Mutational analysis of a minibinder against SsrA-binding protein

The target is bacterial SsrA-binding protein, which works with tmRNA to rescue stalled ribosomes.

Target sequence: MGIKIIVDNKKARFDYEIIEKYEAGLVLTGSEVKSIRAGNVNLKDSYIAFRNGEAFLQNAHISEYQSSSYNNHEPERLRKLLLHKEELDKIMGRVQEKSLSCVPLKLYFKGGRIKVEIGLGRGKKMHDKRQSIKQKDAKRELAKTLKRSR

Starting minibinder, 92 residues: DEEFLEDLEAFLQALGQRVDYAEENPGRRSSIGGFEFDERDASNFSLEAIRELMDVLLEAAGKARSPEKREYLLEAYRRLKRVYEEKRRRAQ

A model of the two together, with the target as the first chain:
């Protein structure tokens, strides 16, 4: 069975340094499956929350779909992640470290099921972003100096 | 008809998401609010369609190799049966 990417969470990859990745299933309604098949899903600013020893995808948006056969879902409802117990325990233990977060990276079809890749990572510090900007500015100034001496 | 079959397939895929989890996690606790599979998805299906889904669930439960998968499928069946009976009574 092939893998078909539905959405890639580019913002999460920009905001976080990803240390580990895991594949999880999702608890979905039929109307949500229809919307996901149509590509009407957005993972921007979503994250993984833990409640009562379970993991949930929070703030993900799955648009309502038009159908006479379905009662629609709440687009941003809390959705349970389907993880192996060993993986869930490991992730929860690692998140207890103060600087680690768990965020969705991409949503895809695999083997007739909808899966989400989640990443365990650390938020990028503002200091690192400023330092990178200063280094780029310094390189630009050096290049200008070299042009002038020619 | 093609839309109808796609709706039934989406319903079964949503159920399959949970069935895979139950099979992979023996002894799991119920989620908050109990069963997260929302049988309301089927409330707008015809009585015939709900009956077909119920038959599929019973057959799958009979073939299930794990007790966790079997119990999950039977619970889904019982919830759909309630929807079926409520819809049938309202149709009379």
């Amino acid at each position: 069975m092939g893998i078909k990417i539905i959405v890639d969470n580019k913002k999460a990859r920009f905001d976080y340094e990803i240390i580990e990745k895991y594949e999880a299933g999702l608890v979905l309604t039929g109307s949500e499956v229809k919307s996901i098949r149509a590509g009407n899903v957005n993972l921007k600013d979503s994250y993984i929350a833990f409640r009562n020893g379970e993991a949930f995808l929070q703030n993900a948006h799955i648009s309502e779909y038009q159908s006479s056969s379905y009662n629609n879902h709440e687009p941003e409802r809390l959705r349970k992640l389907l993880l192996h117990k060993e993986e869930l325990d490991k992730i929860m233990g690692r998140v207890q470290e103060k600087s680690l977060s768990c965020v969705p990276l991409k949503l895809y079809f695999k083997g007739g099921r909808i899966k989400v890749e989640i990443g365990l990572g650390r938020g990028k510090k503002m200091h690192d972003k400023r330092q990178s900007i200063k280094q780029k500015d310094a390189k630009r100034e050096l290049a200008k100096t070299l042009k002038r001496s020619r | 008809d093609e839309e109808f079959l796609e709706d039934l397939e989406a319903f079964l895929q949503a159920l399959g998401q949970r069935v895979d989890y139950a099979e992979e996690n023996p002894g799991r606790r119920s989620s908050i609010g109990g069963f997260e599979f929302d049988e309301r998805d089927a409330s707008n299906f015809s009585l015939e369609a709900i009956r077909e889904l119920m038959d599929v669930l019973l057959e799958a439960a009979g073939k299930a190799r794990s007790p966790e998968k079997r119990e999950y499928l039977l619970e889904a069946y019982r919830r759909l049966k309630r929807v079926y009976e409520e819809k049938r009574r309202r149709a009379q």

The site on the target includes a loop at Val27 to Thr29 and the helix that follows it, bearing Gly30, Val33, Lys34 and Arg37. Around these lie the target segments Ser69 to Asn71, Lys80 to Lys85 and Gly112 to Ile114, giving a surface of hydrophobic patches among basic side chains. The binder meets it with its first two helices and their adjoining loops.

All structures and outcomes here are computed rather than measured, with changes in binding judged by how a structure prediction model scores each variant's interface. Each design is built on and compared with the current lead, initially the starting sequence.

1. F11L+A14G+R40K ranks lower than the starting design. In the binder's first helix, Phe11 originally makes a backbone hydrogen bond to target Tyr70 and Ala14 rests against target Thr29, while Arg40 of the second helix makes a backbone hydrogen bond to target Asn71. The variant cannot be placed reliably. Glycine may remove packing and loosen the helix, but the three effects cannot be separated.

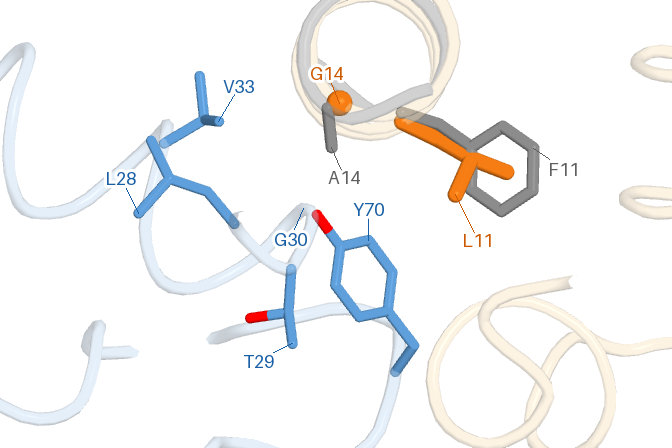
A14G and F11L near target Thr29, Val33 and Tyr70, with old side chains in gray, new ones in orange and target residues in blue. These views use one predicted model apiece and draw its polar contacts as dashes; the text follows the consensus of the predictions, so the two can differ.

2. Q17N is predicted to be deleterious. From the first helix, Gln17 hydrogen-bonds to the backbone of target Leu26 and Ile114 and lies against Arg113 and Ile114. Asparagine keeps the amide but is one methylene shorter, and no dependable complex emerges. The likely inference is that bridging these two stretches of backbone requires the reach of glutamine.

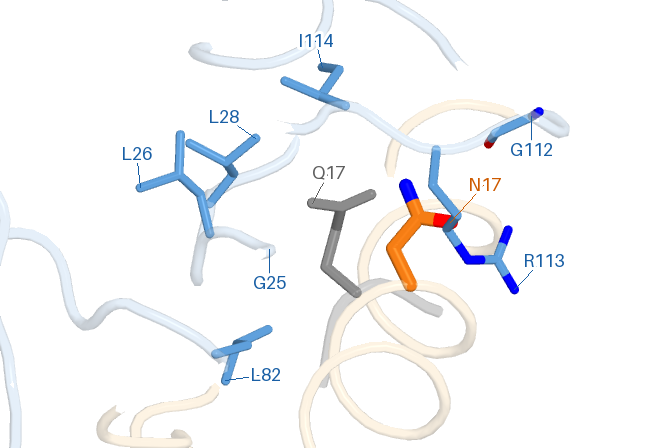
Q17N, overlaid on the earlier pose, with target Leu26, Arg113 and Ile114.

3. E9D+Q17R+N44F is inferior by the score. Binder Glu9 only grazes target Arg37, whereas Gln17 makes the backbone bonds just described and Asn44, in the second helix, hydrogen-bonds to target Asn71. The variant's placement is uncertain. Given design 2, losing Gln17 is a plausible cause, especially as arginine would bring positive charge beside target Arg113, though the other mutations may contribute.

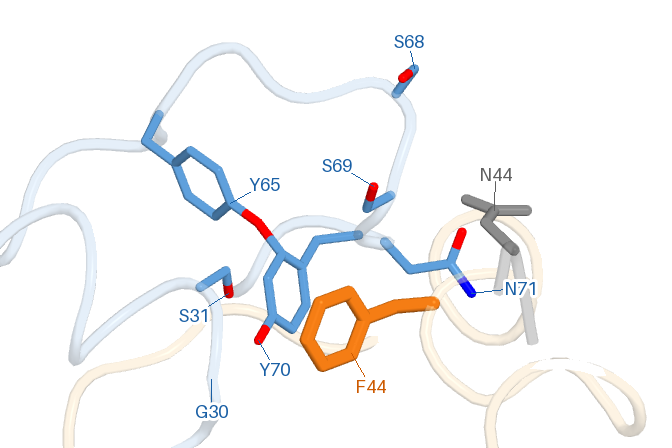
N44F, overlaid on the earlier pose, with target Ser69, Tyr70 and Asn71.

4. F45A is predicted to be damaging, so the starting design remains the current lead. Phe45, in the loop after the second helix, leans on target Ser69 and Tyr70. With alanine, the model finds no convincing binding mode, perhaps because a methyl group cannot cover the surface that the aromatic ring does.

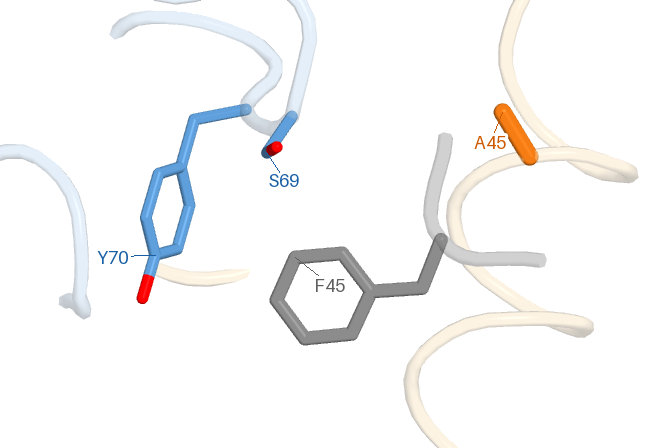
F45A, overlaid on the earlier pose, with target Ser69 and Tyr70.

5. D20Y+I32V+F37E ranks far higher and becomes the current lead. In the second helix, Phe37 has no consistent partner, whereas Glu37 lies along target Val27, Leu28 and Thr29 and forms a salt bridge with Arg77. Binder Tyr20 still contacts target Arg113 but gives up the aspartate's salt bridge. At loop position 32, isoleucine's contact with target Asn52 gives way to glancing valine contacts with Val27, Lys80 and Leu82. Elsewhere, binder Ser31 gains a backbone hydrogen bond to target Lys80. The new charge pair is an attractive explanation, but no single mutation can take the credit.

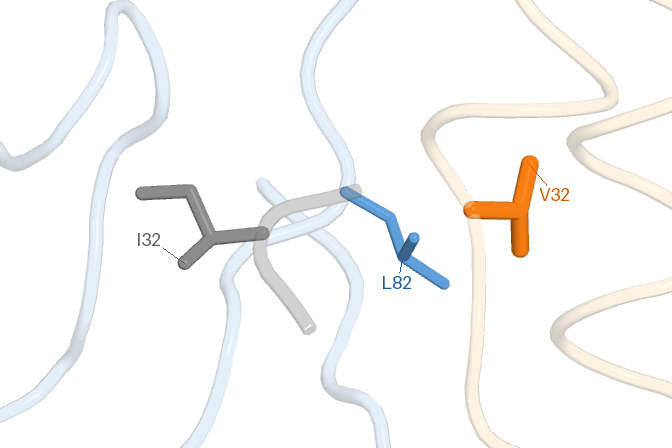
I32V beside target Leu82, with the old binder overlaid on the new pose.

6. D41E is predicted to be beneficial and is carried forward. Asp41, in the second helix, touches target Thr29 and hydrogen-bonds to the backbone of Gly30. Glu41 keeps both interactions, adds packing against Gly30 and also bonds to the backbone of target Ser31. The extra methylene probably brings the carboxylate closer to the start of the target helix, where exposed backbone amides suit a negative charge.

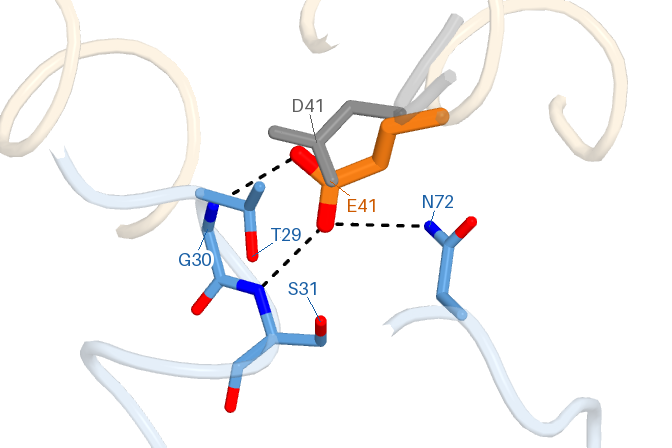
D41E with target Thr29, Gly30 and Ser31.

7. A10D+A14D+E41L is far inferior by the score. In the current lead, Ala10 fits against target Gly30, Val33 and Lys34, Ala14 meets target Thr29, and Glu41 bonds to the target backbone. The variant yields no trustworthy complex. Leucine cannot reproduce the glutamate's hydrogen bonds, and the aspartates may put charge where space is limited, but each mutation's share is unknown.

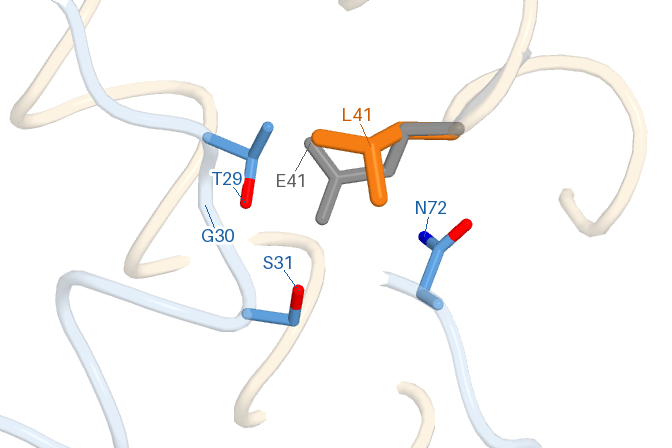
E41L, overlaid on the earlier pose, with target Thr29, Gly30 and Ser31.

8. A14V ranks far lower. Valine touches target Leu28 and Val33 as well as Thr29, yet binder Ala10 and Gln13 both lose contact with Val33, and Gln17 loses its hydrogen bond to target Leu26. The branched side chain appears to wedge the first helix out of its close fit, and contacts gained elsewhere do not compensate.

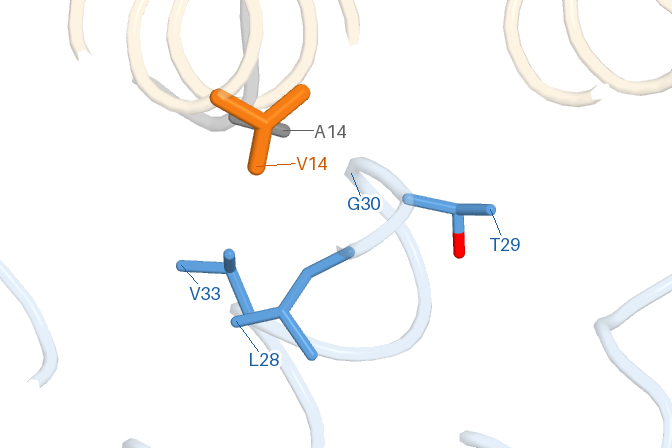
A14V with target Leu28, Thr29 and Val33.

9. R18D is predicted to be strongly deleterious. Both residues contact target Val27 from the first helix, but in the variant neighbouring Gln17 no longer lies against target Arg113. Shortening the side chain and reversing its charge may disturb the local fit, although the contacts do not account for so large a drop.

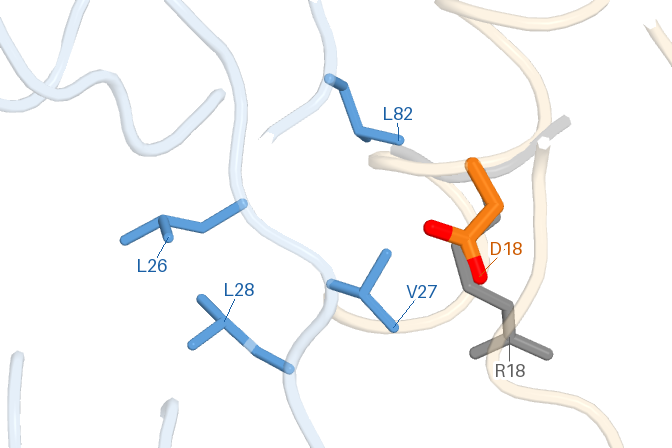
R18D with target Leu26, Val27 and Leu82.

10. E6Q is predicted to be neutral and is not retained. In the current lead, Glu6 of the first helix only brushes target Lys34, and glutamine does the same. The salt bridge that joined them in the starting design is already absent, which may be why the charge is dispensable.

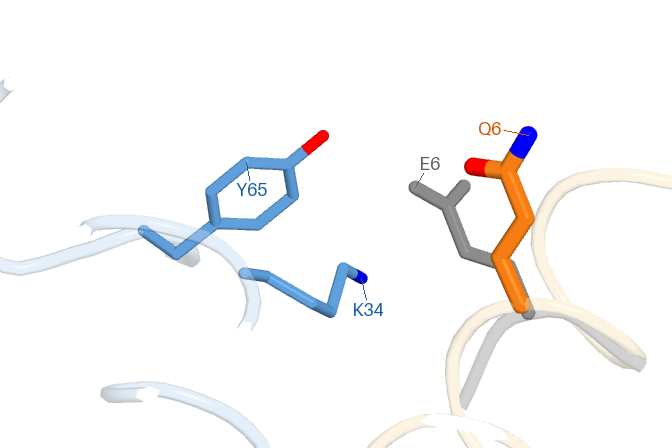
E6Q with target Lys34 and Tyr65.

11. Y20I ranks about level with the current lead, which keeps its tyrosine. Isoleucine rests against target Arg113 as the ring does, suggesting that this first-helix position need not be aromatic. Binder Gln17 loses its bond to target Leu26 without evident cost, so that loss alone is unlikely to explain design 8.

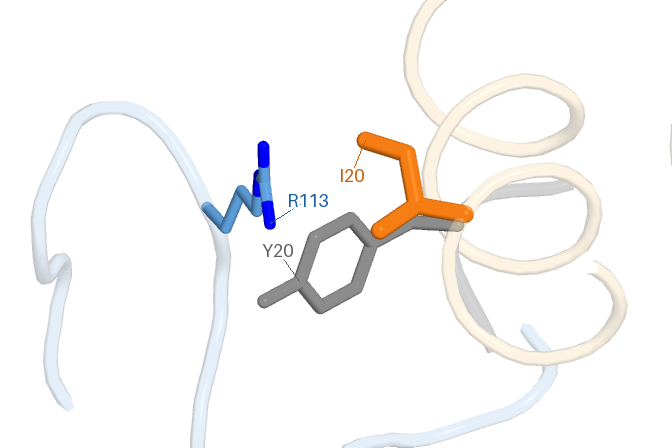
Y20I beside target Arg113.

12. E3A is predicted to be tolerated, with no gain, and the current lead stands. Near the binder's amino terminus, Glu3 makes marginal contact with target Ser67, and alanine has no regular partner. This edge of the interface seems to contribute little.

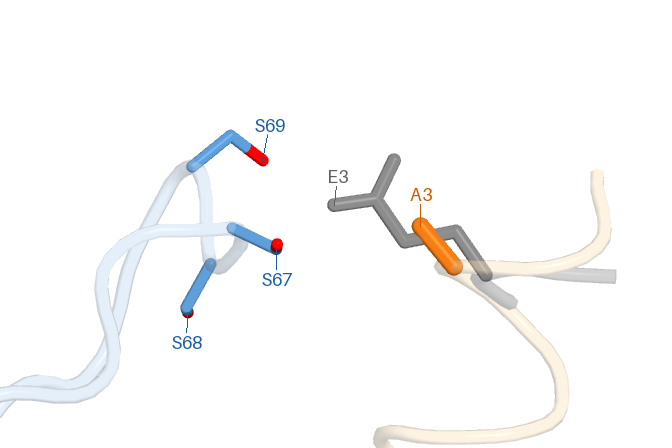
E3A with target Ser67, Ser68 and Ser69.

13. Y21R is predicted to be severely damaging. Late in the first helix, Tyr21 covers target Leu82 and Leu83 and hydrogen-bonds to the Leu83 backbone. Arginine still touches both but bonds to the Leu82 backbone instead, and binder Glu37 loses its salt bridge with target Arg77. A flexible cation is probably a poor substitute for a ring on this hydrophobic patch flanked by lysines.

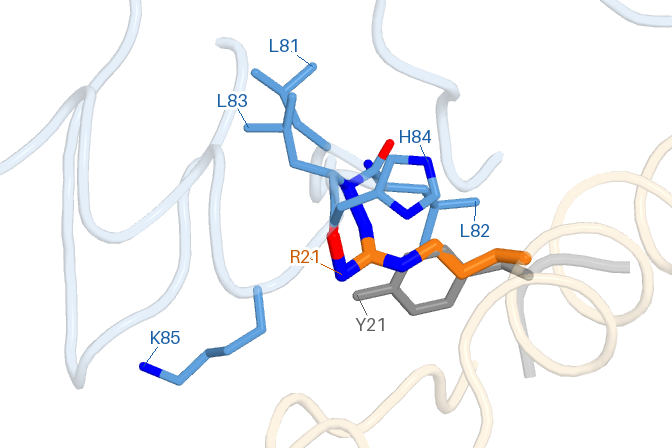
Y21R with target Leu82, Leu83 and Lys85.

14. N25V+V32I+N44D ranks lower. In the loop after the first helix, Val25 replaces the asparagine's hydrogen bond to target His84 with simple packing, while Ile32 remains as peripheral as valine. Binder Asp44 keeps contact with target Tyr70 and adds hydrogen bonds to Asn71. Losing the His84 bond may outweigh these additions, but the combination leaves the cause open.

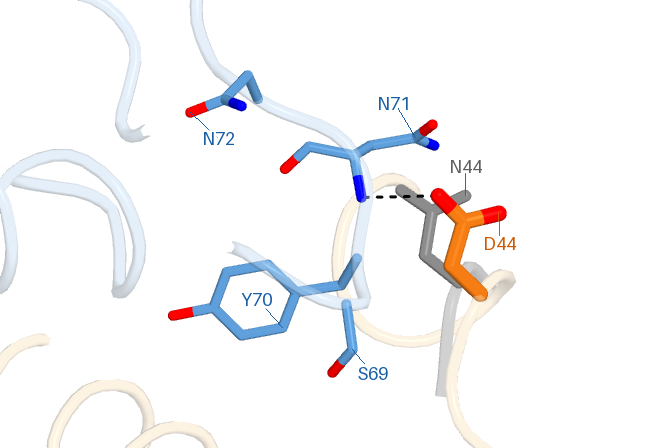
N44D with target Ser69, Tyr70 and Asn71.

15. Q13F is superior by the score and becomes the current lead. Gln13, in the first helix, touches target Val33 and hydrogen-bonds to Arg37 and the Gly112 backbone. Phenylalanine forfeits those bonds but settles among target Val33, Gly112, Arg113 and Ile114. A broad ring apparently suits this largely nonpolar packing surface better than an amide does.

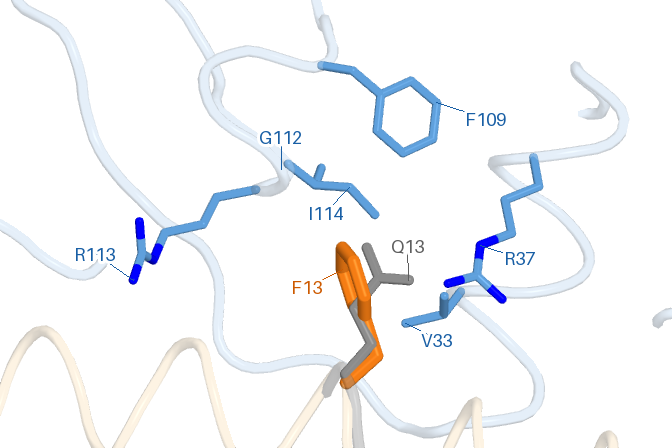
Q13F with target Val33, Gly112, Arg113 and Ile114.

16. D7E+Y20S+N44G leaves the ranking essentially unchanged and is not adopted. The salt bridge from first-helix Asp7 to target Lys34 dwindles to a faint contact with glutamate. Binder Ser20 exchanges packing for a hydrogen bond to target Arg113, and Gly44 bonds to target Asn71 through its backbone. These positions appear permissive, although opposing effects could cancel.

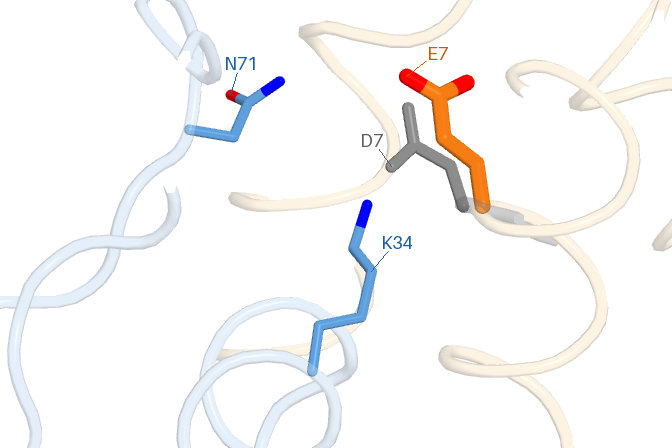
D7E with target Lys34 and Asn71.

17. L5I+A10D+Y20D is predicted to be neutral, leaving the current lead in place. Neither residue at binder position 5 engages the target consistently. Asp10 fits against target Gly30, Val33 and Lys34 and pairs with Arg37, while binder Glu9 loses its own salt bridge to that arginine. Asp20 restores the bridge to target Arg113. Tolerance of Asp10 here points toward A14D or E41L as the trouble in design 7, though the backgrounds differ.

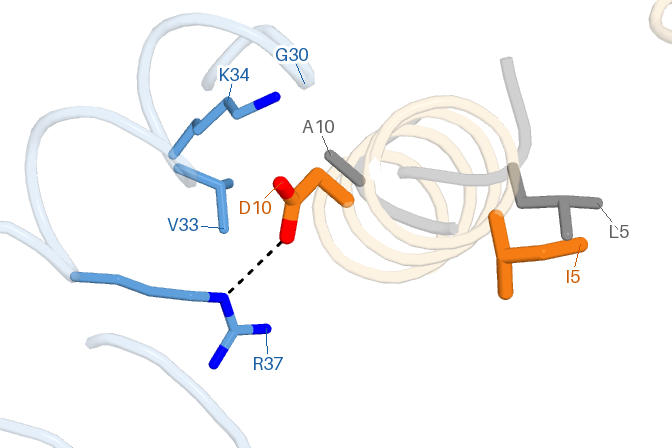
A10D and L5I with target Val33, Lys34 and Arg37.

18. N44D ranks about the same as the current lead and is not kept. Binder Asn44 touches and hydrogen-bonds to target Asn71, whereas aspartate bonds to that residue's backbone and also contacts Tyr70. Binder Phe45 meanwhile loses contact with Asn71. This apparently even exchange suggests that N25V or V32I caused the decline in design 14, although that design lacks Phe13.

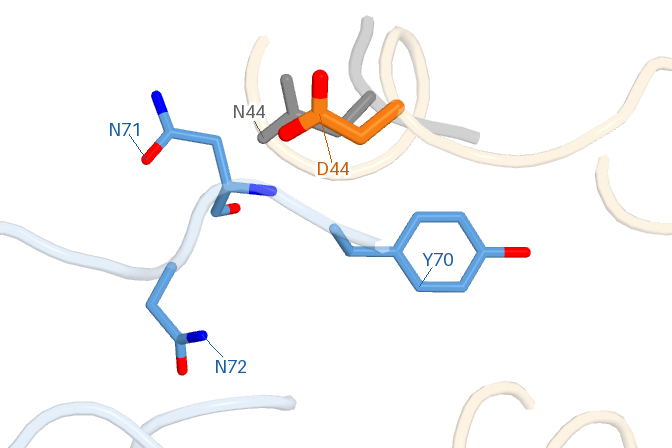
N44D with target Tyr70, Asn71 and Asn72.

The best design overall is design 15, which carries Q13F+D20Y+I32V+F37E+D41E. It ranks far higher than the starting design, and its interface is predicted with confidence.

Final sequence: DEEFLEDLEAFLFALGQRVYYAEENPGRRSSVGGFEEDEREASNFSLEAIRELMDVLLEAAGKARSPEKREYLLEAYRRLKRVYEEKRRRAQ

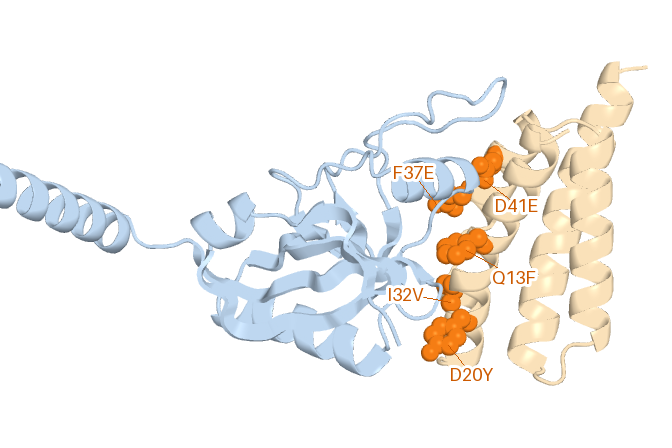
The final complex, with the target in pale blue, the binder in pale orange and side chains that differ from the start as orange spheres.

The predictions favor a closely fitted first helix, with an aromatic ring at position 13 against target Val33 and Ile114, alanine at 14, glutamine at 17 reaching the target backbone, arginine at 18, and tyrosine at 21 over target Leu82. In the second helix they favor glutamate at 41, long enough to bond to the backbone of target Gly30 and Ser31. Glutamate at 37, paired with target Arg77, is probably useful too, though it is supported only in combination. Binder Phe45 is preferred over alanine beside the target's Tyr70 loop.

Binder positions 3, 6, 20 and 44 accept substitution, as 7 and 10 appear to do. The predictions argue against added bulk at 14, a shorter amide at 17, aspartate at 18 and arginine at 21, and less directly against glycine or aspartate at 14 and a hydrophobic residue at 41.